A minibinder against an HTH MarR-type domain protein

The starting design was a 63-residue, three-helix minibinder that lay against its target, an HTH MarR-type domain-containing protein, mainly through its second and third helices. All the structures and binding outcomes here were predicted by a computer model, and none was measured.

Target sequence: MDGPRDRNVFGAFALMISEDIVRASSSRAPEEGPAASALALIAHKPGLSVRMLAIGVGLSHAAAVRLADRLTTQGLIESRATSTDGRVRSLYLTSAGQEASAAVLAARDEVIAEGLSILNKGEMKFLADIAERVLRARLENLEHSYRICRLCCYEGCTDCPIDAELHERGLDRA

Starting design: SSEAEEDYERDVALGAALGRALLRENSVRQAFVLFHDWSMRNPDFSESAHYMINRGFRLGLMQ

A model of the two together, with the target as the first chain:
Amino acid sequence: MDGPRDRNVFGAFALMISEDIVRASSSRAPEEGPAASALALIAHKPGLSVRMLAIGVGLSHAAAVRLADRLTTQGLIESRATSTDGRVRSLYLTSAGQEASAAVLAARDEVIAEGLSILNKGEMKFLADIAERVLRARLENLEHSYRICRLCCYEGCTDCPIDAELHERGLDRA
Amino acid sequence: SSEAEEDYERDVALGAALGRALLRENSVRQAFVLFHDWSMRNPDFSESAHYMINRGFRLGLMQ
């Protein structure tokens, strides 16, 4: 059974890494707040609805609409109505949006790599394996996966444990 | 329903074919960019279809 020291150490580590990721991602985003995550989500999930964007970045629907409108005005995203449901806006990056999202994800990856640079490859793999176990156990549903994965790097998304867990539990087909 | 399941399987298969095809001549990063462009040119798919095609695409990159 874990003790209070171990929980304190992990808590401090998690706060430090999370704050580093948010700071680095925001530094390359067009504005502070959820814009970094919004660009990254749309980059990974072209055709994303405004509803799912709101869930992934933790905004109300109205706030997500306003964020999408600002990103559209800045020339970073486009929305399209689908023929099957004309009221659903599907979101896509423009060329400028692709560049902005790439910058966000590069900054996020750099800060993680630098922040964990004292770990050797075996230690990094062990840490990732442990994190994967917790992520899979704590995953609630498809919508929750958008929160978890809102700043994931392209190269890391090909063998995604979150996708695997969703599939194994049938949560990706509801 | 079995009809919905058949739609999901078809969508996953489409995505996987795209992922395999794009990876043949491109890096993983470039394949994501090209898949994004393909998705934008094919906006008629429903939200659930977009999700399943995207899932298939990522599986196709795994070979």

Helix 2 of the binder ran from the target's Y154 across its P46, Y92 and L93, and the following loop reached the target's S83. Helix 3 passed the target's H44 to S49 stretch and presented two arginines, R55 and R58, to the target's D172 and D163. Helix 1 met the target's R173 through E5 and Y8.

The first variant, S48→E, changed a helix 3 serine that had no consistent contact with the target. Predicted affinity was far lower, and the model could not place the binder reliably. The contacts do not explain this, though a longer, charged side chain may have disturbed the binder's own packing.

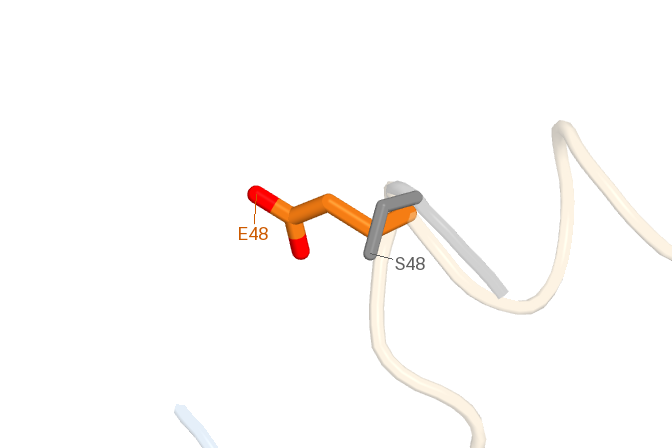
S48→E laid onto the earlier pose, with the old side chain gray and the new one orange; target residues, blue in the close-ups, are here too distant to be drawn. Dashes in these pictures mark polar contacts in a single prediction; the discussion ignores those that don't recur across predictions.

In helix 2, H36→N replaced a histidine that lay against the target's I42, P46, Y92 and L93 and hydrogen-bonded to the L93 backbone. This variant was more likely to bind, by the model, and became the parent sequence. Asparagine kept the hydrogen bond and the contacts with P46 and L93. Elsewhere, the binder's S39 and M40 gained contacts with the target's Y92 and E78, and its E47 formed a salt bridge with target R51. The smaller amide probably let neighboring residues settle closer.

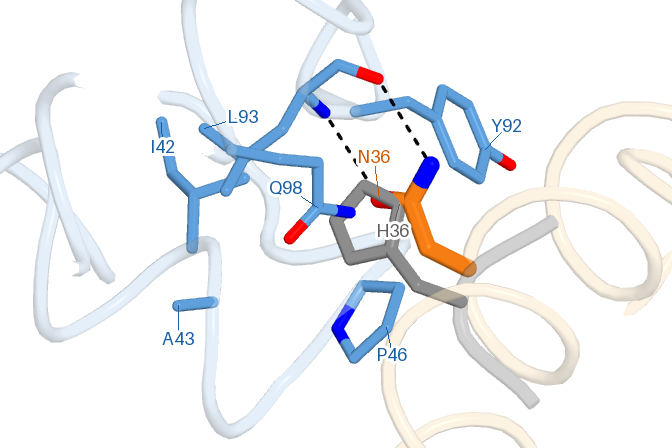
H36→N with target residues I42, P46, Y92 and L93.

R55→S shortened a helix 3 side chain that rested on the target's D163 and formed a salt bridge with its D172. The substitution was computed to be strongly unfavorable, and no dependable complex emerged. Serine presumably had neither the reach nor the charge to engage this acidic patch.

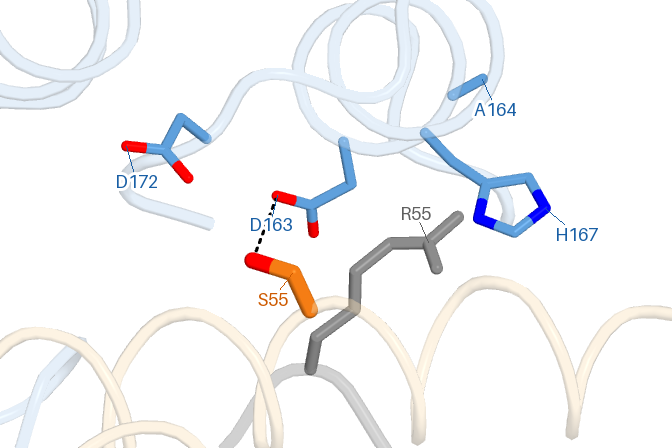
R55→S with target residues D163, H167 and D172.

One turn along, R58→P replaced an arginine that paired with the target's D163 while sitting near the positive charge of its K45. By the model, the variant was much less likely to bind, and its placement was uncertain. Proline removes the salt bridge and tends to break a helix, and either effect could have been responsible.

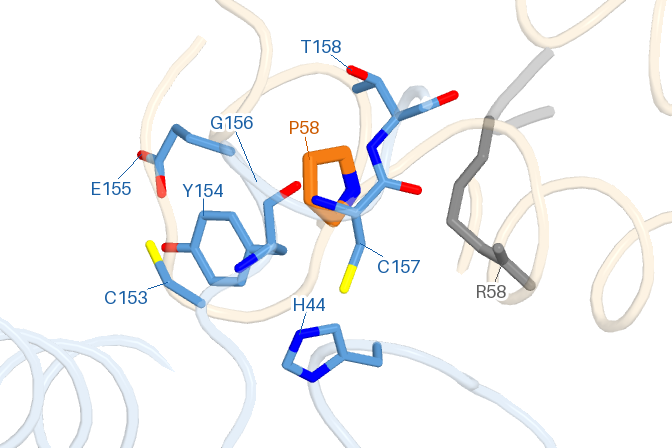
R58→P laid onto the earlier pose, with target residues H44, Y154, C157 and T158.

F45→R altered a binder loop residue that only grazed the target's T82. Predicted affinity was about the same, so the parent sequence stood. Arginine grazed T82 too, and although the binder's H50 lost contact with target G47, position 45 seemed too peripheral to matter much.

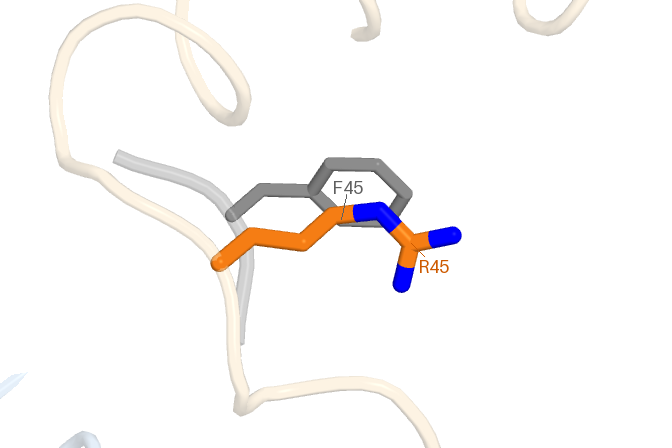
F45→R, with no target residue near enough to be drawn.

M52→Y put an aromatic ring in helix 3 where the binder's methionine had brushed the target's D172. It was computed to be neutral and was not kept. Tyrosine lay against the target's R173 and hydrogen-bonded to the backbone of its A174, but these residues end the chain and may be too mobile to offer much.

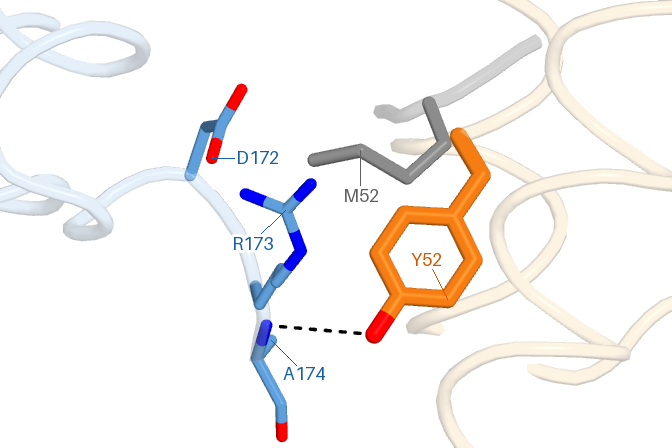
Binder M52→Y with target residues D172, R173 and A174.

Next door, Y51→L removed a ring that rested on the target's L142 and Y146. Predicted affinity was much higher, and the substitution joined N36 in the parent sequence. Leucine packed instead against the target's M52. The binder's R55 gained contacts with target L142 and L166, and its N54 moved a hydrogen bond from the backbone of target H44 to that of P46. A compact hydrophobic side chain probably fitted better here and left room for the arginine.

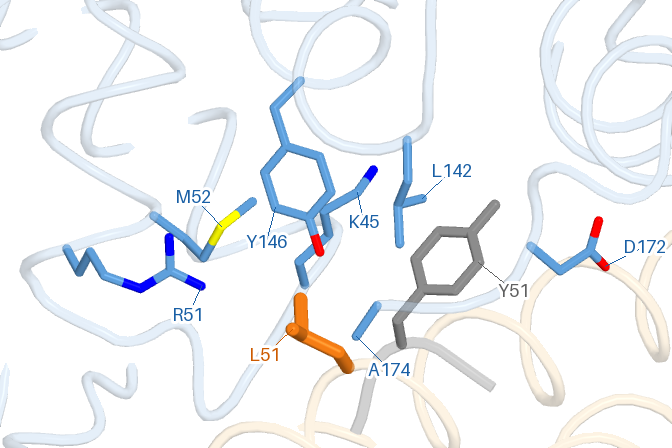
Y51→L with target residues M52, L142 and Y146.

Near the end of helix 3, M62→R replaced a methionine touching the target's T158, D163 and A164. The model found the variant about as likely to bind as the parent sequence, which was retained. Arginine exchanged that packing for a hydrogen bond to the backbone of target C160, apparently an even trade.

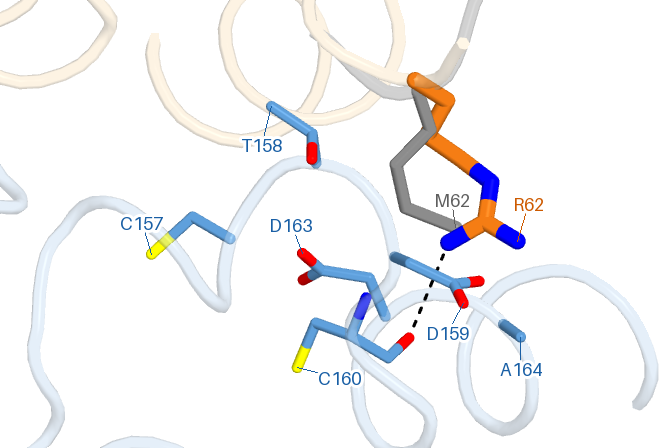
M62→R with target residues T158, C160, D163 and A164.

L59→Y enlarged a helix 3 residue that leaned on the target's H167. Predicted affinity hardly moved, and leucine stayed. Tyrosine touched the target's D163, H167 and D172 and hydrogen-bonded to D172, but the binder's R55 lost its salt bridge to D172 and its hydrogen bond to the D163 backbone. The two side chains seemed to compete for the same partners.

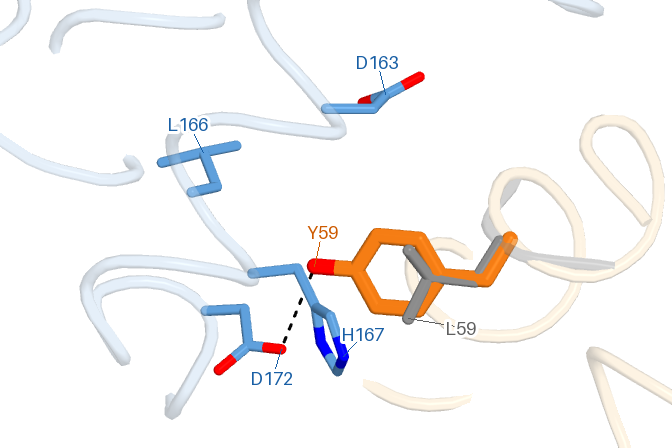
L59→Y with target residues D163, L166, H167 and D172.

Back in helix 2, F32→M replaced a ring seated against the target's H44, Y154 and C157. This was computed to be unfavorable. Methionine kept H44 and Y154 but lost C157, and the binder's R29 came away from target Y154. A flexible chain may have filled this site less well than the ring.

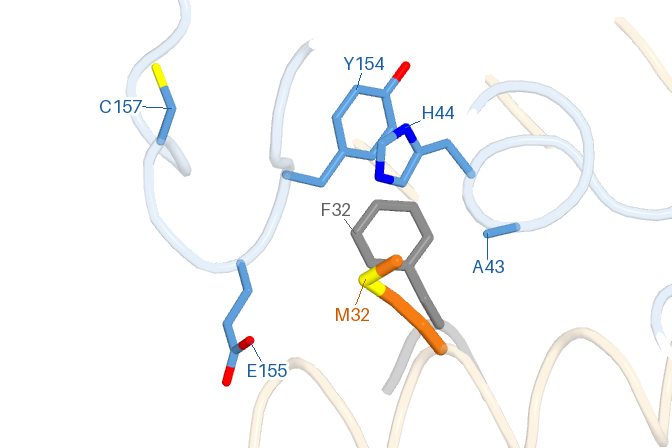
F32→M with target residues H44, Y154 and C157.

F32→L exchanged the same phenylalanine, with the same three target partners, for a branched side chain. Predicted affinity was essentially unchanged, and phenylalanine remained. Leucine also lost target C157, and the binder's R29 again left target Y154, so those losses alone cannot explain the methionine result. Leucine's more restricted shape may simply have been a closer substitute for the ring.

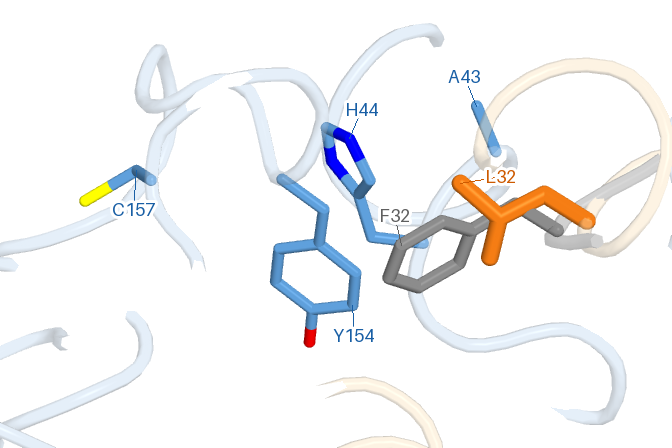
F32→L with target residues H44, Y154 and C157.

In the loop between helices 2 and 3, P43→S replaced a proline in marginal contact with the target's A81 and T82. The substitution was computed to be favorable and entered the parent sequence alongside N36 and L51. Serine lay against the target's R80 and Y92, while the binder's D44 gained a hydrogen bond to the backbone of target S83 and its H50 gained one to target S90. Releasing the proline's backbone constraint probably let the loop follow the target surface.

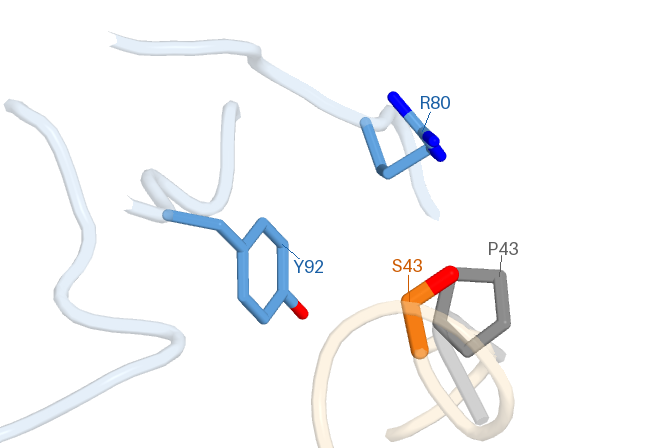
P43→S with target residues R80 and Y92.

L59→Y was then made in this new parent sequence, where leucine still touched the target's H167. By the model, binding was about as likely as before, and the substitution was left out. Tyrosine again added the target's D163 and D172, while the binder's R55 lost its hydrogen bond to the D163 backbone. Gains and losses appeared to cancel, even though the arginine kept its salt bridges this time.

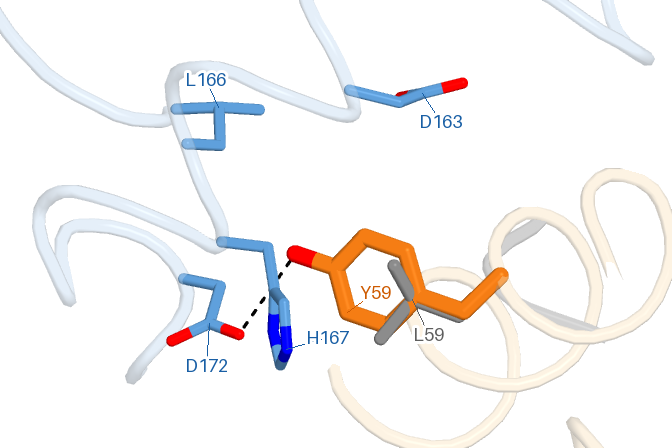
L59→Y beside the target's D163, L166, H167 and D172.

N36→H restored the starting histidine where asparagine touched the target's P46 and L93 and bonded to the L93 backbone. Predicted affinity fell sharply. Histidine kept that bond and regained target I42 and Y92, but the binder's M40 lost target E78 and its H50 lost the hydrogen bond to target S90. The ring touched more of the target itself, yet probably held its neighbors out of position.

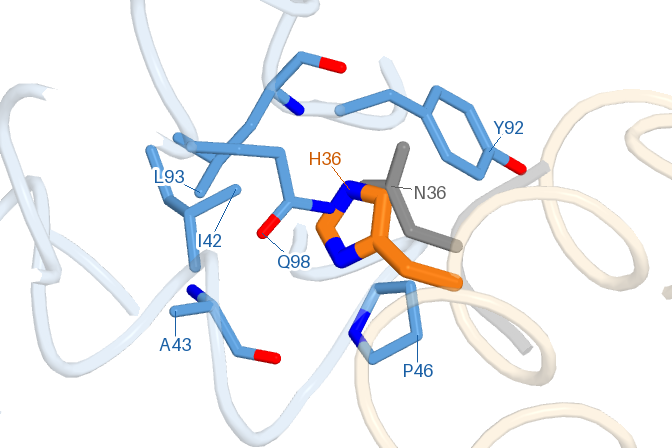
N36→H with target residues I42, P46, Y92 and L93.

R55→W replaced an arginine that by now lay along the target's L142 and L166, formed salt bridges with its D163 and D172, and hydrogen-bonded to the D163 backbone. The variant was far less likely to bind, by the model. Tryptophan touched target D163 and H167 without any of those polar bonds, and the binder's L51 lost target M52. Together with the serine result, this suggested that the site needs positive charge on a long side chain, and that bulk cannot stand in for it.

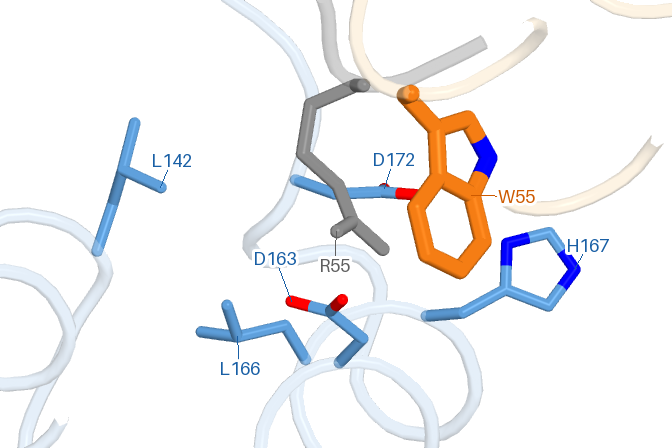
R55→W with target residues L142, D163, L166, H167 and D172.

Early in helix 3, H50→I replaced a histidine that touched the target's G47 and S90 and hydrogen-bonded to the serine. The change was computed to be neutral, and histidine was retained. Isoleucine kept only G47, which suggests that the bond to S90 was dispensable and was not the main reason for the results at binder positions 36 and 43.

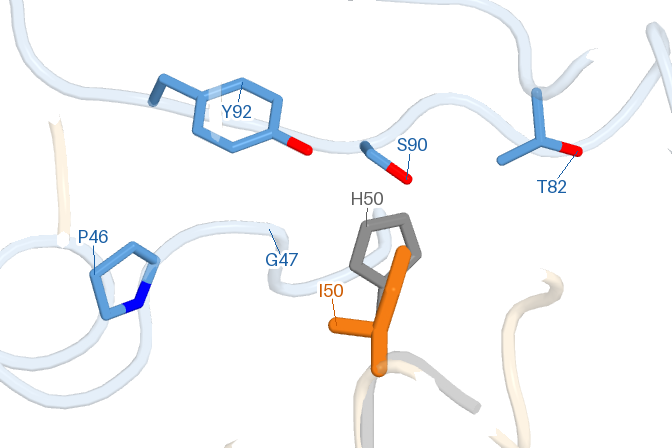
H50→I with target residues G47, S90 and Y92.

M62→S trimmed the methionine lying against the target's T158, D163 and A164. Predicted affinity stayed level, and the parent sequence was unchanged. Serine only skimmed T158, although the binder's L61 picked up that residue. As with arginine, losing the methionine's packing seemed to cost little.

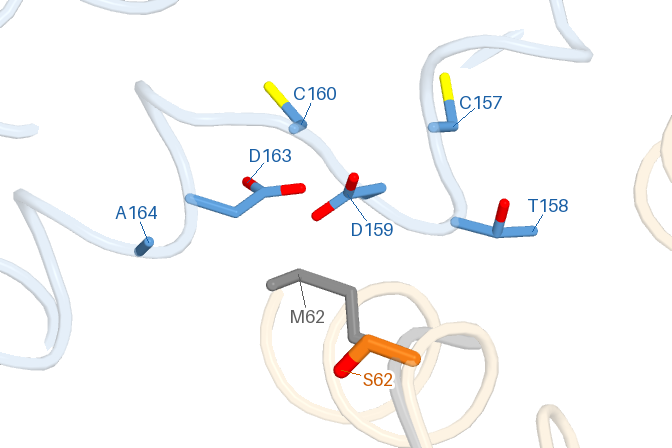
M62→S with target residues T158, D163 and A164.

In helix 2, R29→M removed the charge from a residue resting on the target's Y154. The variant was about equally likely to bind, by the model, and was not carried forward. Methionine rested on Y154 as well, so this contact probably depended on the nonpolar length of the side chain.

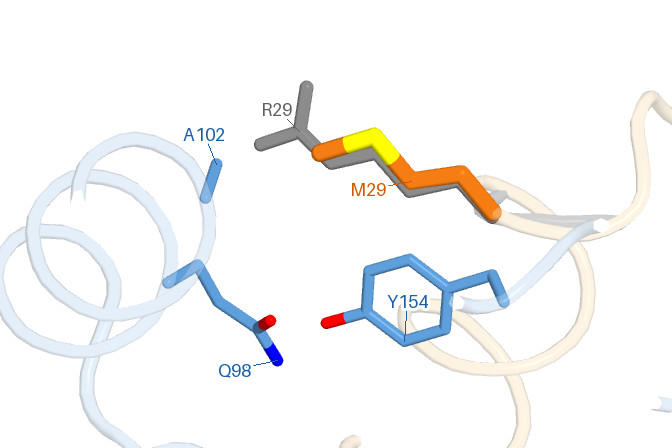
R29→M with target residues Q98, A102 and Y154.

L51→Y returned tyrosine to the position where leucine touched the target's M52. Predicted affinity was lower. Tyrosine kept target M52 and added L142 and A174, but the binder's R55 lost its own contact with L142. This mirrored the forward substitution and supported the idea that the ring takes space better used by the arginine.

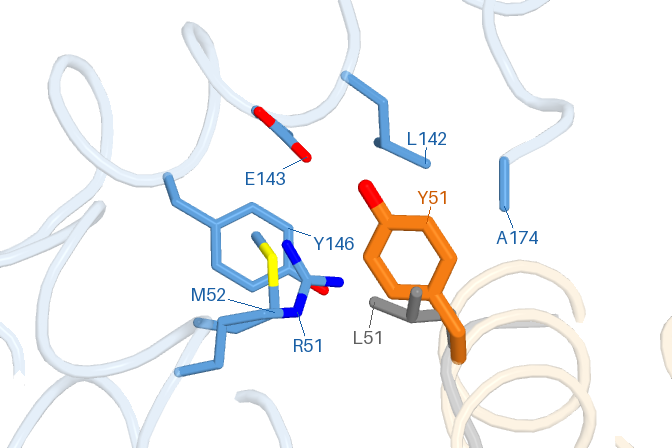
L51→Y with target residues M52, L142, Y146 and A174.

The best design of the series carried H36→N, P43→S and Y51→L. Its predicted affinity was far higher than that of the starting design, and its interface was modelled with confidence.

Final design: SSEAEEDYERDVALGAALGRALLRENSVRQAFVLFNDWSMRNSDFSESAHLMINRGFRLGLMQ

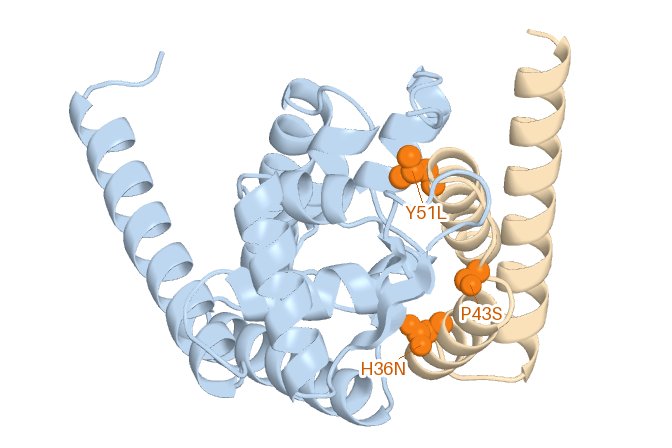
The whole final complex, with the target pale blue, the binder pale orange and the side chains that differ from the start as orange spheres.

Against this target, the predictions favor a binder whose helix 3 brings R55 to the target's acidic D163 and D172, with R58 also pairing with D163 and a compact leucine at 51 against target M52. On helix 2 they favor a small amide at 36, bonded to the backbone of target L93, and phenylalanine or leucine at 32 against target H44 and Y154. In the connecting loop, serine at 43 suits the target's R80 and Y92 better than proline does. Binder positions 29, 45, 50, 52, 59 and 62 tolerated the substitutions tried without gaining from them. The predictions disfavor histidine at 36 and tyrosine at 51, whose extra contacts seem to come at their neighbors' expense, as well as serine or tryptophan at 55, proline at 58, glutamate at 48 and methionine at 32.